Designing a minibinder against a Kyrpidia YtkA-like protein

The target is a YtkA-like domain-containing protein from Kyrpidia. Its binding site lies mostly on beta strands and neighbouring loops, where aromatic and methionine side chains sit beside a few charges.

Target sequence: MQRRWVWTGVSLSVAAGLLAGCGQTAAPSHTDQSQGNPGTSASSTDMTMDSGMNMDQQFDIAFSTDPPGPVKANQPVKLIEKVSKKGTPISGAYIKLEIWKDGDSKHEMVDVVEGPSGTYTVEKTFDKPGLYHVTLHTTALGFHEMPTKNIEVQ

Starting sequence of the 70-residue minibinder: QFNFEEFRAKYGKLKSPVYDRMEDMYEDLVKVAEEKGMSEEEKNKFVNAHMMAILAGAKRRYPDFFAKAQ

In silico complex, binder last:
């Protein structure tokens, strides 16, 4: 289904800022506490099968949560994606997070807000405990990469 | 080069999250181009470039889904 957040973030940023040329996401919606936690990249390793199959990857994707560690059901958590190539942050990526509970055939598509230094975030609340999968659809530099990560929700 | 109507005709009946998220991203990219004030030519190039990259990536990630429709 369509995401109302995409409308608000994209439209408002274009109207409010002088940053129309900064890649659609430079607007006030980037003021979403875009710093994230410097230590949140630690959870980027909880999914490994996808990275082994993407031998022609054109950029690096890291995934983490704030707070780190197991996610609590019914409590907000910040999902954090960092995009880089050889250590250089990549801005202006088109990102969608595909999220579903293990075994669920219905997958949710979630928009992110671009912050500084190749960081993209969204706040999410998981309603039920269980294993969730997050596919990080990331389009940048003319390529689309989509690694899948796991989130344990308690 | 990306033709969404052909994509829908081939994959839309499979009732799959792969199709659903491709459709969502296509519609979203069209809206992004419009909000940025792109001309029709710029919009078509923008959407096509993104959707071609997305399709190629999706085929690499979910080869079984795309094989079922062929």
């Amino acid at each position: 289904m369509q995401r109302r957040w995409v409308w608000t973030g994209v439209s408002l940023s274009v109207a409010a800022g002088l940053l129309a040329g900064c890649g659609q996401t430079a607007a006030p919606s980037h003021t979403d506490q875009s710093q994230g936690n410097p230590g949140t990249s630690a959870s980027s390793t909880d999914m490994t099968m996808d990275s082994g199959m993407n031998m022609d990857q054109q950029f690096d994707i890291a995934f983490s949560t704030d707070p780190p560690g197991p996610v609590k059901a019914n409590q907000p958590v910040k999902l954090i994606e960092k995009v880089s190539k050889k250590g250089t942050p990549i801005s202006g990526a088109y990102i969608k997070l595909e999220i579903w509970k293990d075994g669920d055939s219905k997958h949710e598509m979630v928009d992110v807000v671009e912050g500084p230094s190749g960081t993209y975030t969204v706040e999410k609340t998981f309603d039920k405990p269980g294993l969730y999968h997050v596919t990080l659809h990331t389009t940048a530099l003319g390529f689309h990469e989509m690694p899948t990560k796991n989130i344990e929700v308690q | 080069q990306f033709n969404f109507e052909e994509f829908r005709a081939k994959y839309g009946k499979l009732k799959s999250p792969v199709y659903d998220r491709m459709e969502d991203m296509y519609e979203d990219l069209v809206k992004v181009a419009e909000e940025k004030g792109m001309s029709e030519e710029e919009k078509n190039k923008f959407v096509n470039a993104h959707m071609m990259a997305i399709l190629a990536g999706a085929k690499r990630r979910y080869p079984d889904f795309f094989a079922k429709a062929q």

At the start, binder helix 2 lies against target Y94, K96, E98, M109 and H137, while helix 3 meets Y94 and the stretch from F143 to T148. All structures here are predicted, and every change in binding comes from a model's assessment of them, not from measurement. Each variant is made from the working design, the best one so far, and compared with it. Mutations always refer to the binder.

1. K15Q/R61T changes a loop lysine with no steady target contact and a helix 3 arginine that rests on target M146 and hydrogen-bonds to T148. Computed binding goes up, and both mutations enter the working design. The binder shifts, with T61 keeping the M146 contact but not the hydrogen bond, and Q15 staying off the target. That bond appears dispensable, though the contacts do not explain the gain.

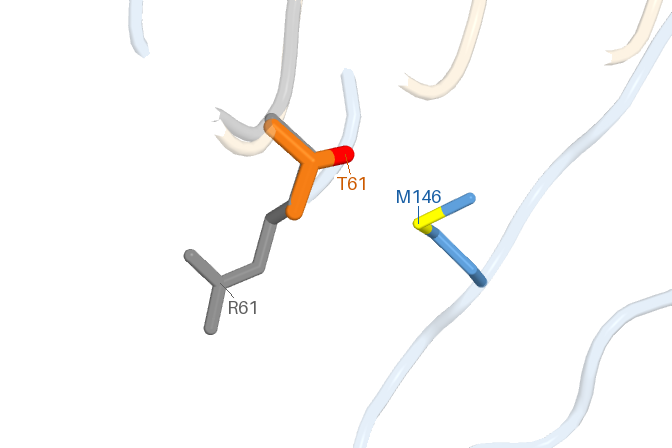
R61T beside target M146, with the old side chain in gray, the new one in orange and the target in blue. Dashes in these pictures mark polar contacts in a single prediction; some don't hold up in repeat predictions, and the text doesn't count them.

2. F2L/Y26V replaces two aromatic residues, in a loop and in helix 2, neither in steady contact with the target. The modelled interaction gets weaker. The new residues also stay off the target, but the pose shifts: binder I54 gains target Y94, and binder R60 loses its salt bridge to target E145. The aromatics may help maintain the binder's own shape.

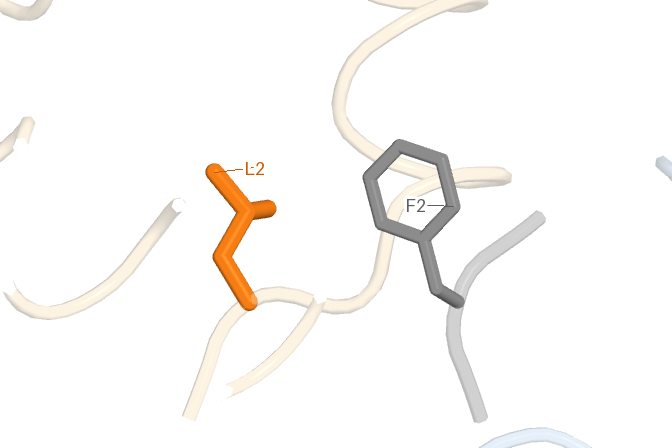
F2L, with no target residue near enough to be drawn.

3. N48Y/G57K alters helix 3, where N48 has no lasting target contact and G57 only grazes target H144 and M146. The calculation strongly disfavors the pair and finds no reliable binding pose. Glycine lets a helix approach a surface closely, so lysine may not fit here, although N48Y could also contribute.

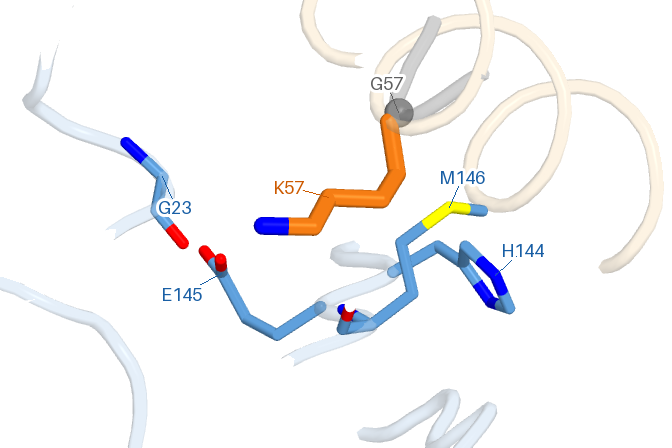
G57K with target H144, E145 and M146.

4. N44E/A53P also changes helix 3, at an asparagine off the interface and an alanine lying against target F143. Predicted affinity decreases sharply. P53 touches target T139, G142 and F143, but in the shifted pose binder M25 loses target M109 and binder H50 loses target T139. Proline cannot donate a backbone hydrogen bond and may distort the helix, outweighing its added local contacts.

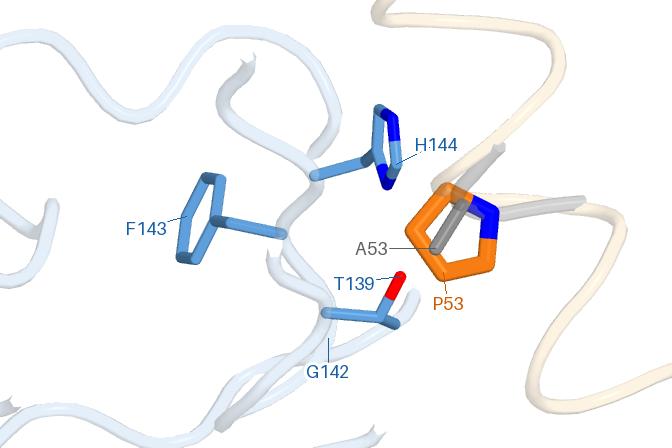
A53P with target T139, G142, F143 and H144.

5. I54V/A58Y shortens the helix 3 isoleucine on target H144 and enlarges an alanine that just reaches target M146. The pair is predicted to destabilize the complex greatly. V54 keeps H144 and Y58 meets target H137 and M146, but the binder adopts a different pose. The rigid ring may be hard to accommodate, or valine may fill its space too poorly.

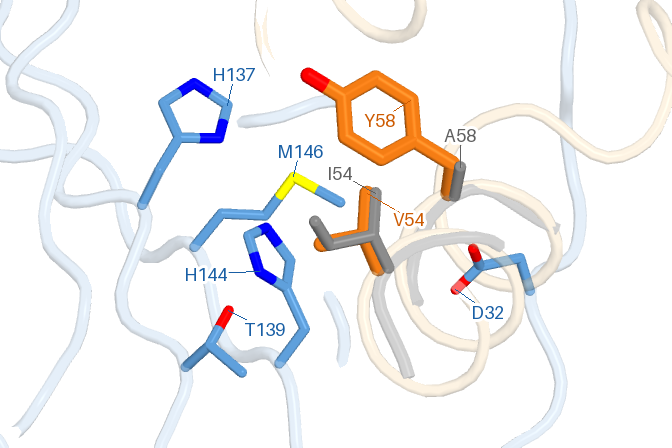
I54V and A58Y with target H137, T139, H144 and M146.

6. D28Y/T61L replaces a helix 2 aspartate that hydrogen-bonds to target Y94 and forms a salt bridge with K96, near the like charge of D111. It also changes the threonine on target M146. Computed binding goes down steeply, and no dependable pose emerges. Losing the aspartate's polar bonds plausibly costs more than relieving the repulsion returns, but T61L may share the blame.

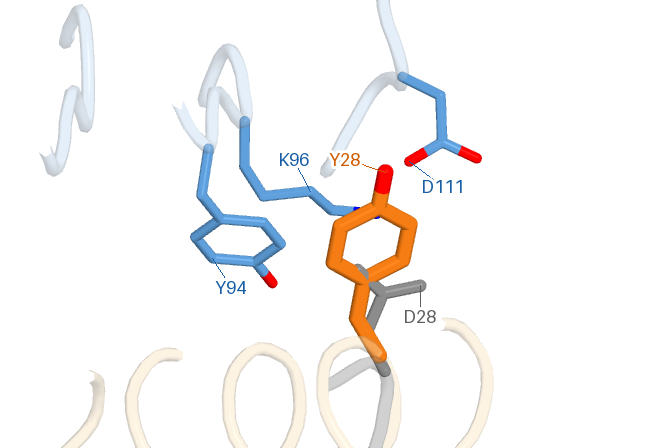
D28Y with target Y94, K96 and D111.

7. A58M alone lengthens the helix 3 alanine that brushes target M146. It is strongly favored by the calculation and joins the working design. M58 now packs against M146. As the pose adjusts, binder D24 gains target M109 and binder I54 gains target Y94, while binder D28 loses its packing with target K96. A flexible, nonpolar methionine probably fills space that alanine leaves empty, adapting where tyrosine might not.

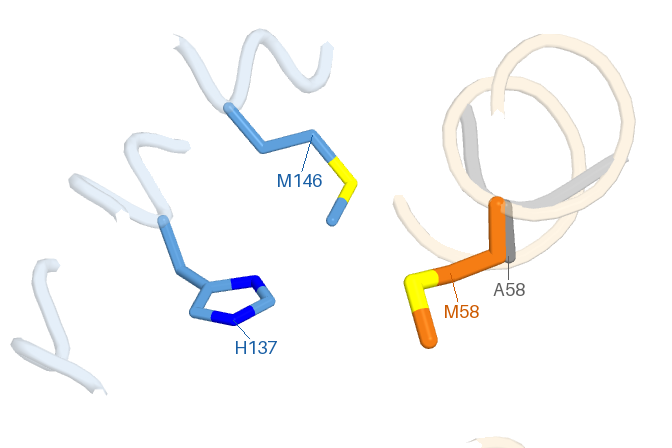
A58M with target H137 and M146.

8. R21P/I54R changes a helix 2 arginine that pairs with target E98 and lies on M109, plus the isoleucine contacting target Y94 and H144. The modelled interaction gets much weaker, and the binder cannot be placed with confidence. Either mutation could be responsible: proline can disrupt a helix, and arginine brings a charge into a nonpolar contact.

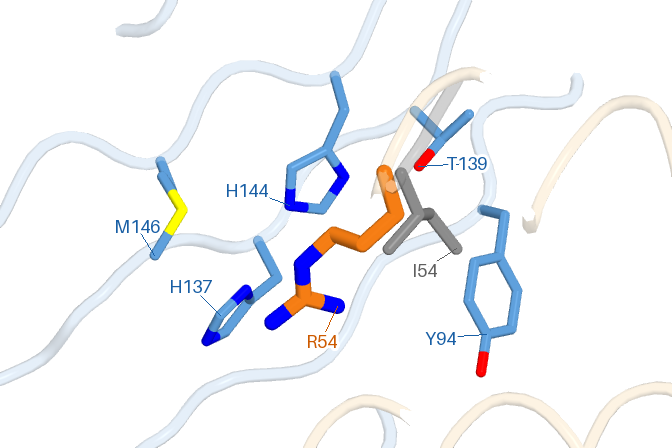
I54R with target Y94, H137, T139, H144 and M146.

9. H50R replaces the helix 3 histidine that sits against target Y94 and T139. Predicted affinity decreases. R50 keeps T139 but loses Y94, and a new salt bridge from binder D24 to target K96 does not make up the difference. A compact ring seems to suit the tyrosine's surface better than a long charged chain.

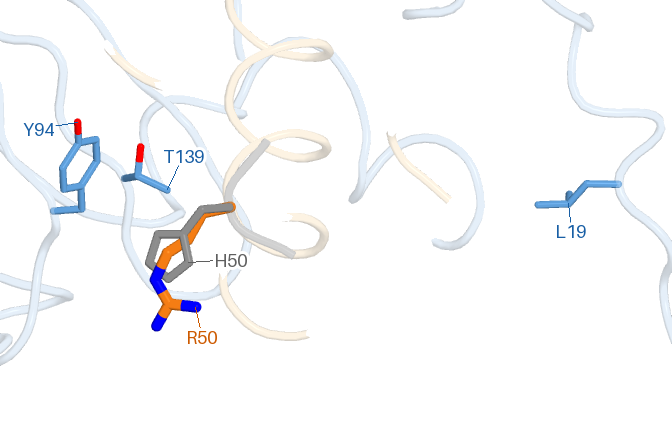
H50R with target L19, Y94 and T139.

10. K36Y/I54L changes a helix 2 lysine without steady target contact and swaps the isoleucine on target Y94 and H144 for its isomer. The variant is heavily disfavored by the calculation, with no trustworthy pose. Leucine branches differently and might pack less well, but its effect cannot be separated from that of K36Y.

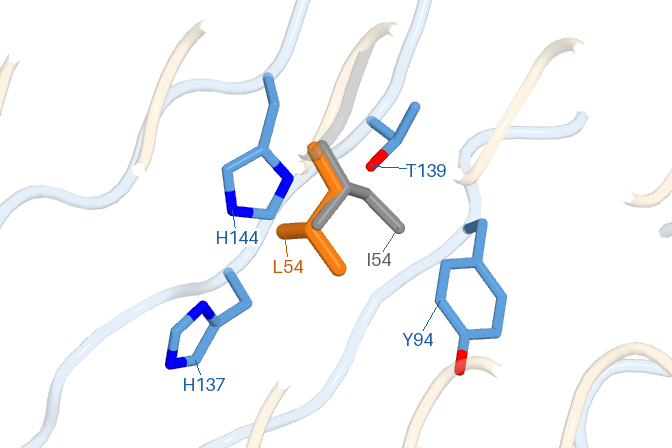
I54L with target Y94, H137, T139 and H144.

11. R21H/D28Y replaces two salt-bridging residues on helix 2, the partners of target E98 and K96 respectively. Computed binding drops a long way, and the pose becomes uncertain. Both variants containing D28Y have now fared badly, which suggests that the aspartate matters, although neither tests it alone.

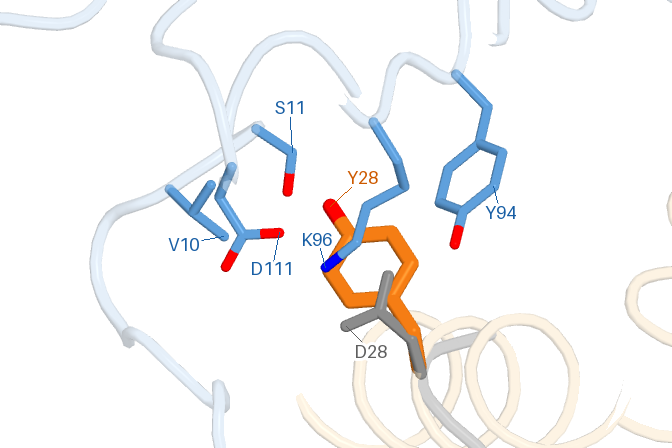
D28Y with target V10, S11, Y94, K96 and D111.

12. D24W/M25V alters neighbours in helix 2: D24 touches target M109, and M25 spans target Y94, M109 and H137. The pair is predicted to destabilize the complex severely. In a different pose, W24 lies on target K96 and M109, while V25 retains only Y94. Valine is probably too short to bridge the surface that methionine covers.

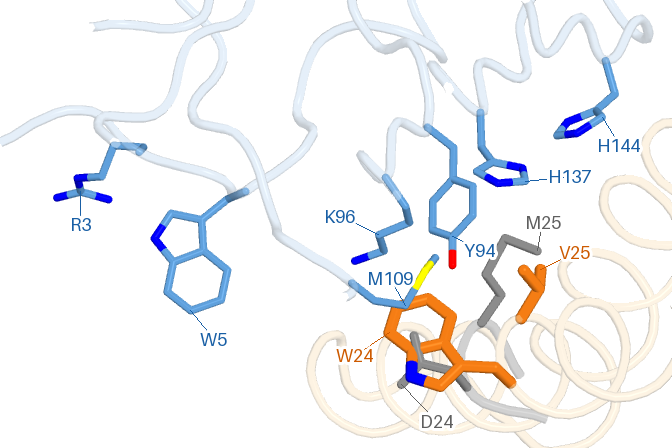
D24W and M25V with target Y94, K96, M109 and H137.

13. D24Y changes only the aspartate beside target M109. Predicted affinity is essentially unchanged, so the working design keeps D24. Y24 contacts target K96 and M109 in a shifted pose. Since this position accepts one aromatic, M25V becomes the likelier cause of the previous loss, though tryptophan is bulkier than tyrosine.

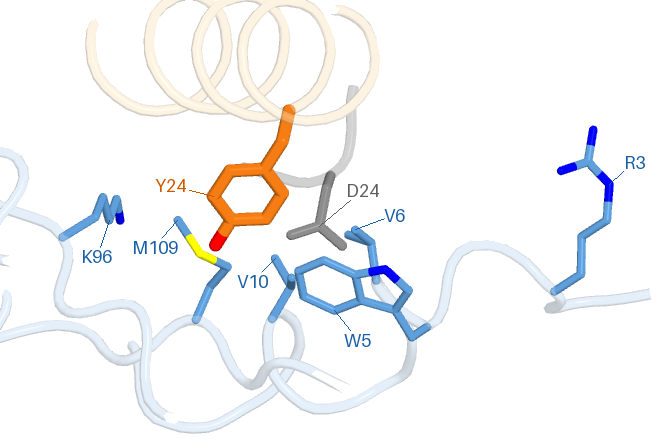
D24Y with target residues including W5, K96 and M109.

14. L29G/R60P removes a helix 2 leucine on target Y94 and a helix 3 arginine that hydrogen-bonds to the backbone of target H144. The modelled interaction gets far weaker. Neither new residue holds a target contact, and binder I54 slips off Y94, although polar contacts form elsewhere. Glycine and proline both tend to destabilize helices, which may compound the direct losses.

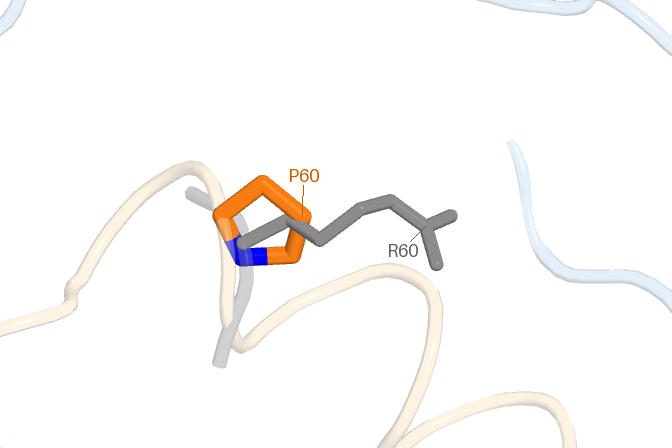
R60P, with no target residue within drawing range.

15. G12K/R21S changes a helix 1 glycine off the interface and the arginine that contacts target E98 and M109. Computed binding goes up substantially, and both mutations are carried forward. S21 keeps M109 without the salt bridge, and K12 has no steady target contact. As the pose shifts, binder P17 reaches target H107, binder D24 pairs with target K96, and binder M58 gains target H137. A small serine may let helix 2 settle better, or replacing glycine may steady helix 1; neither can be credited alone.

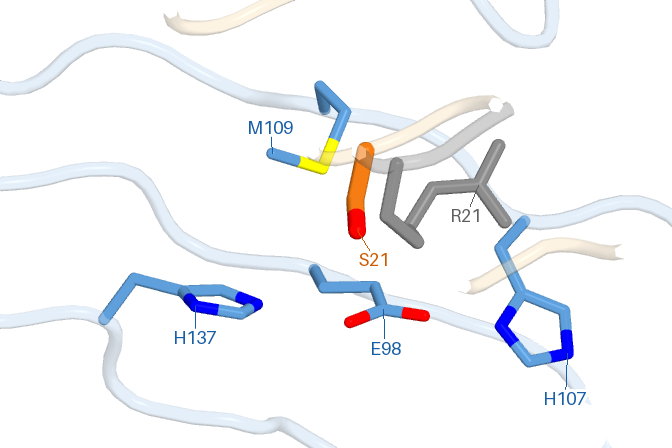
R21S with target E98, H107, M109 and H137.

16. E35Y/K36L replaces two charged helix 2 residues, neither steadily touching the target in the working design. Predicted affinity decreases greatly, and no convincing pose is found. Lost contacts cannot explain this. Added hydrophobic surface might encourage competing placements of the binder.

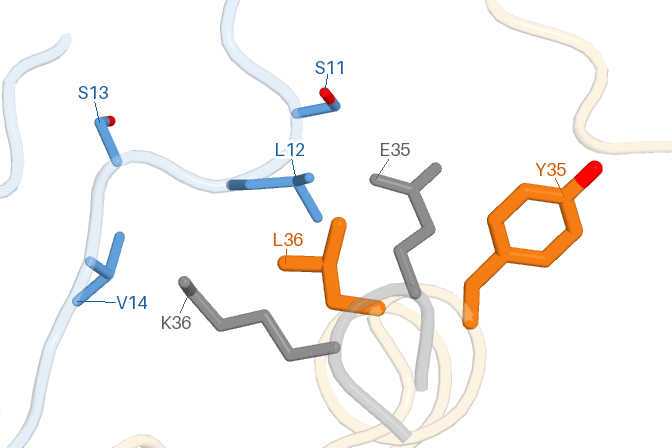
E35Y and K36L with target S11, L12, S13 and V14.

17. P17S/E35I changes the helix 2 proline resting on target H107 and the same noncontacting glutamate. The calculation strongly disfavors the variant and leaves its pose unresolved. Losing the proline's packing may matter, as may placing another hydrophobic residue at position 35.

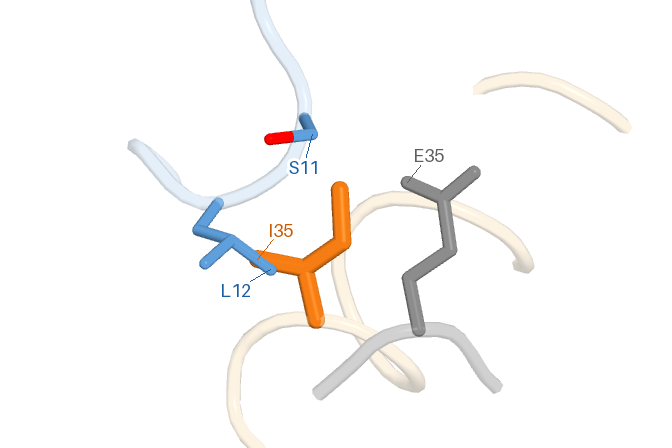
E35I with target S11 and L12.

18. M58A restores the original alanine where methionine now contacts target H137 and M146. The reversal is predicted to destabilize the complex markedly. A58 scarcely reaches M146, and binder I54 loses target Y94. This mirrors variant 7 and supports the idea that methionine both fills space and helps seat helix 3.

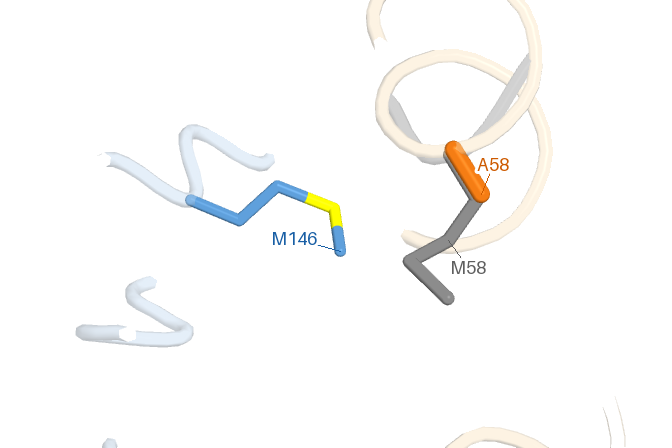
M58A with target M146.

19. K36V changes only the helix 2 lysine, which has no persistent target contact. Computed binding goes down sharply, with no reliable pose. The contacts offer no explanation, but tyrosine, leucine and valine here all accompany the same result, so a charged, helix-friendly residue may be needed. The losses in variants 10 and 16 could therefore stem from position 36 alone.

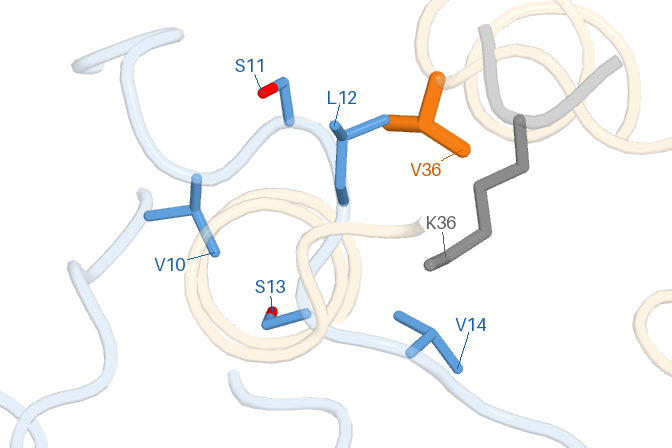
K36V with target V10 through V14.

The best design overall carries G12K/K15Q/R21S/A58M/R61T. Its interface is modelled with confidence, and its predicted binding is far stronger than that of the start.

Final sequence: QFNFEEFRAKYKKLQSPVYDSMEDMYEDLVKVAEEKGMSEEEKNKFVNAHMMAILAGMKRTYPDFFAKAQ

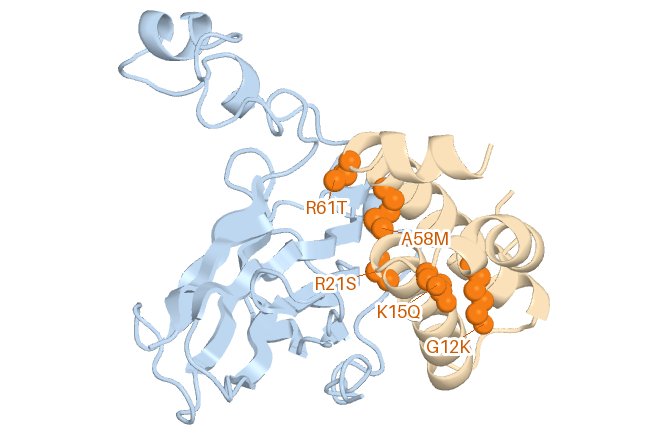
The whole final complex, with the target in pale blue, the binder in pale orange and side chains that differ from the start as orange spheres.

The predictions favor a binder that lays nonpolar side chains from two helices across target Y94, M109, H137, H144 and M146. The clearest evidence is for a long, flexible methionine at binder position 58, and for histidine over arginine at 50, beside target Y94. Paired mutations suggest, less firmly, keeping binder M25, L29 and I54 for packing, and small residues at 53 and 57.

Around this core, the favored design uses binder D28 to engage target Y94 and K96, and binder R60 to engage the target H144 backbone and E145. Binder position 24 accepts aspartate or tyrosine. Serine at 21 and threonine at 61 do well alongside their partner mutations, so the arginine bonds to target E98 and T148 appear unnecessary. The predictions argue against new prolines or glycines within the contacting helices, against charge at binder position 54, and against hydrophobic replacements for binder K36 and possibly E35, even though neither steadily touches the target in the final model.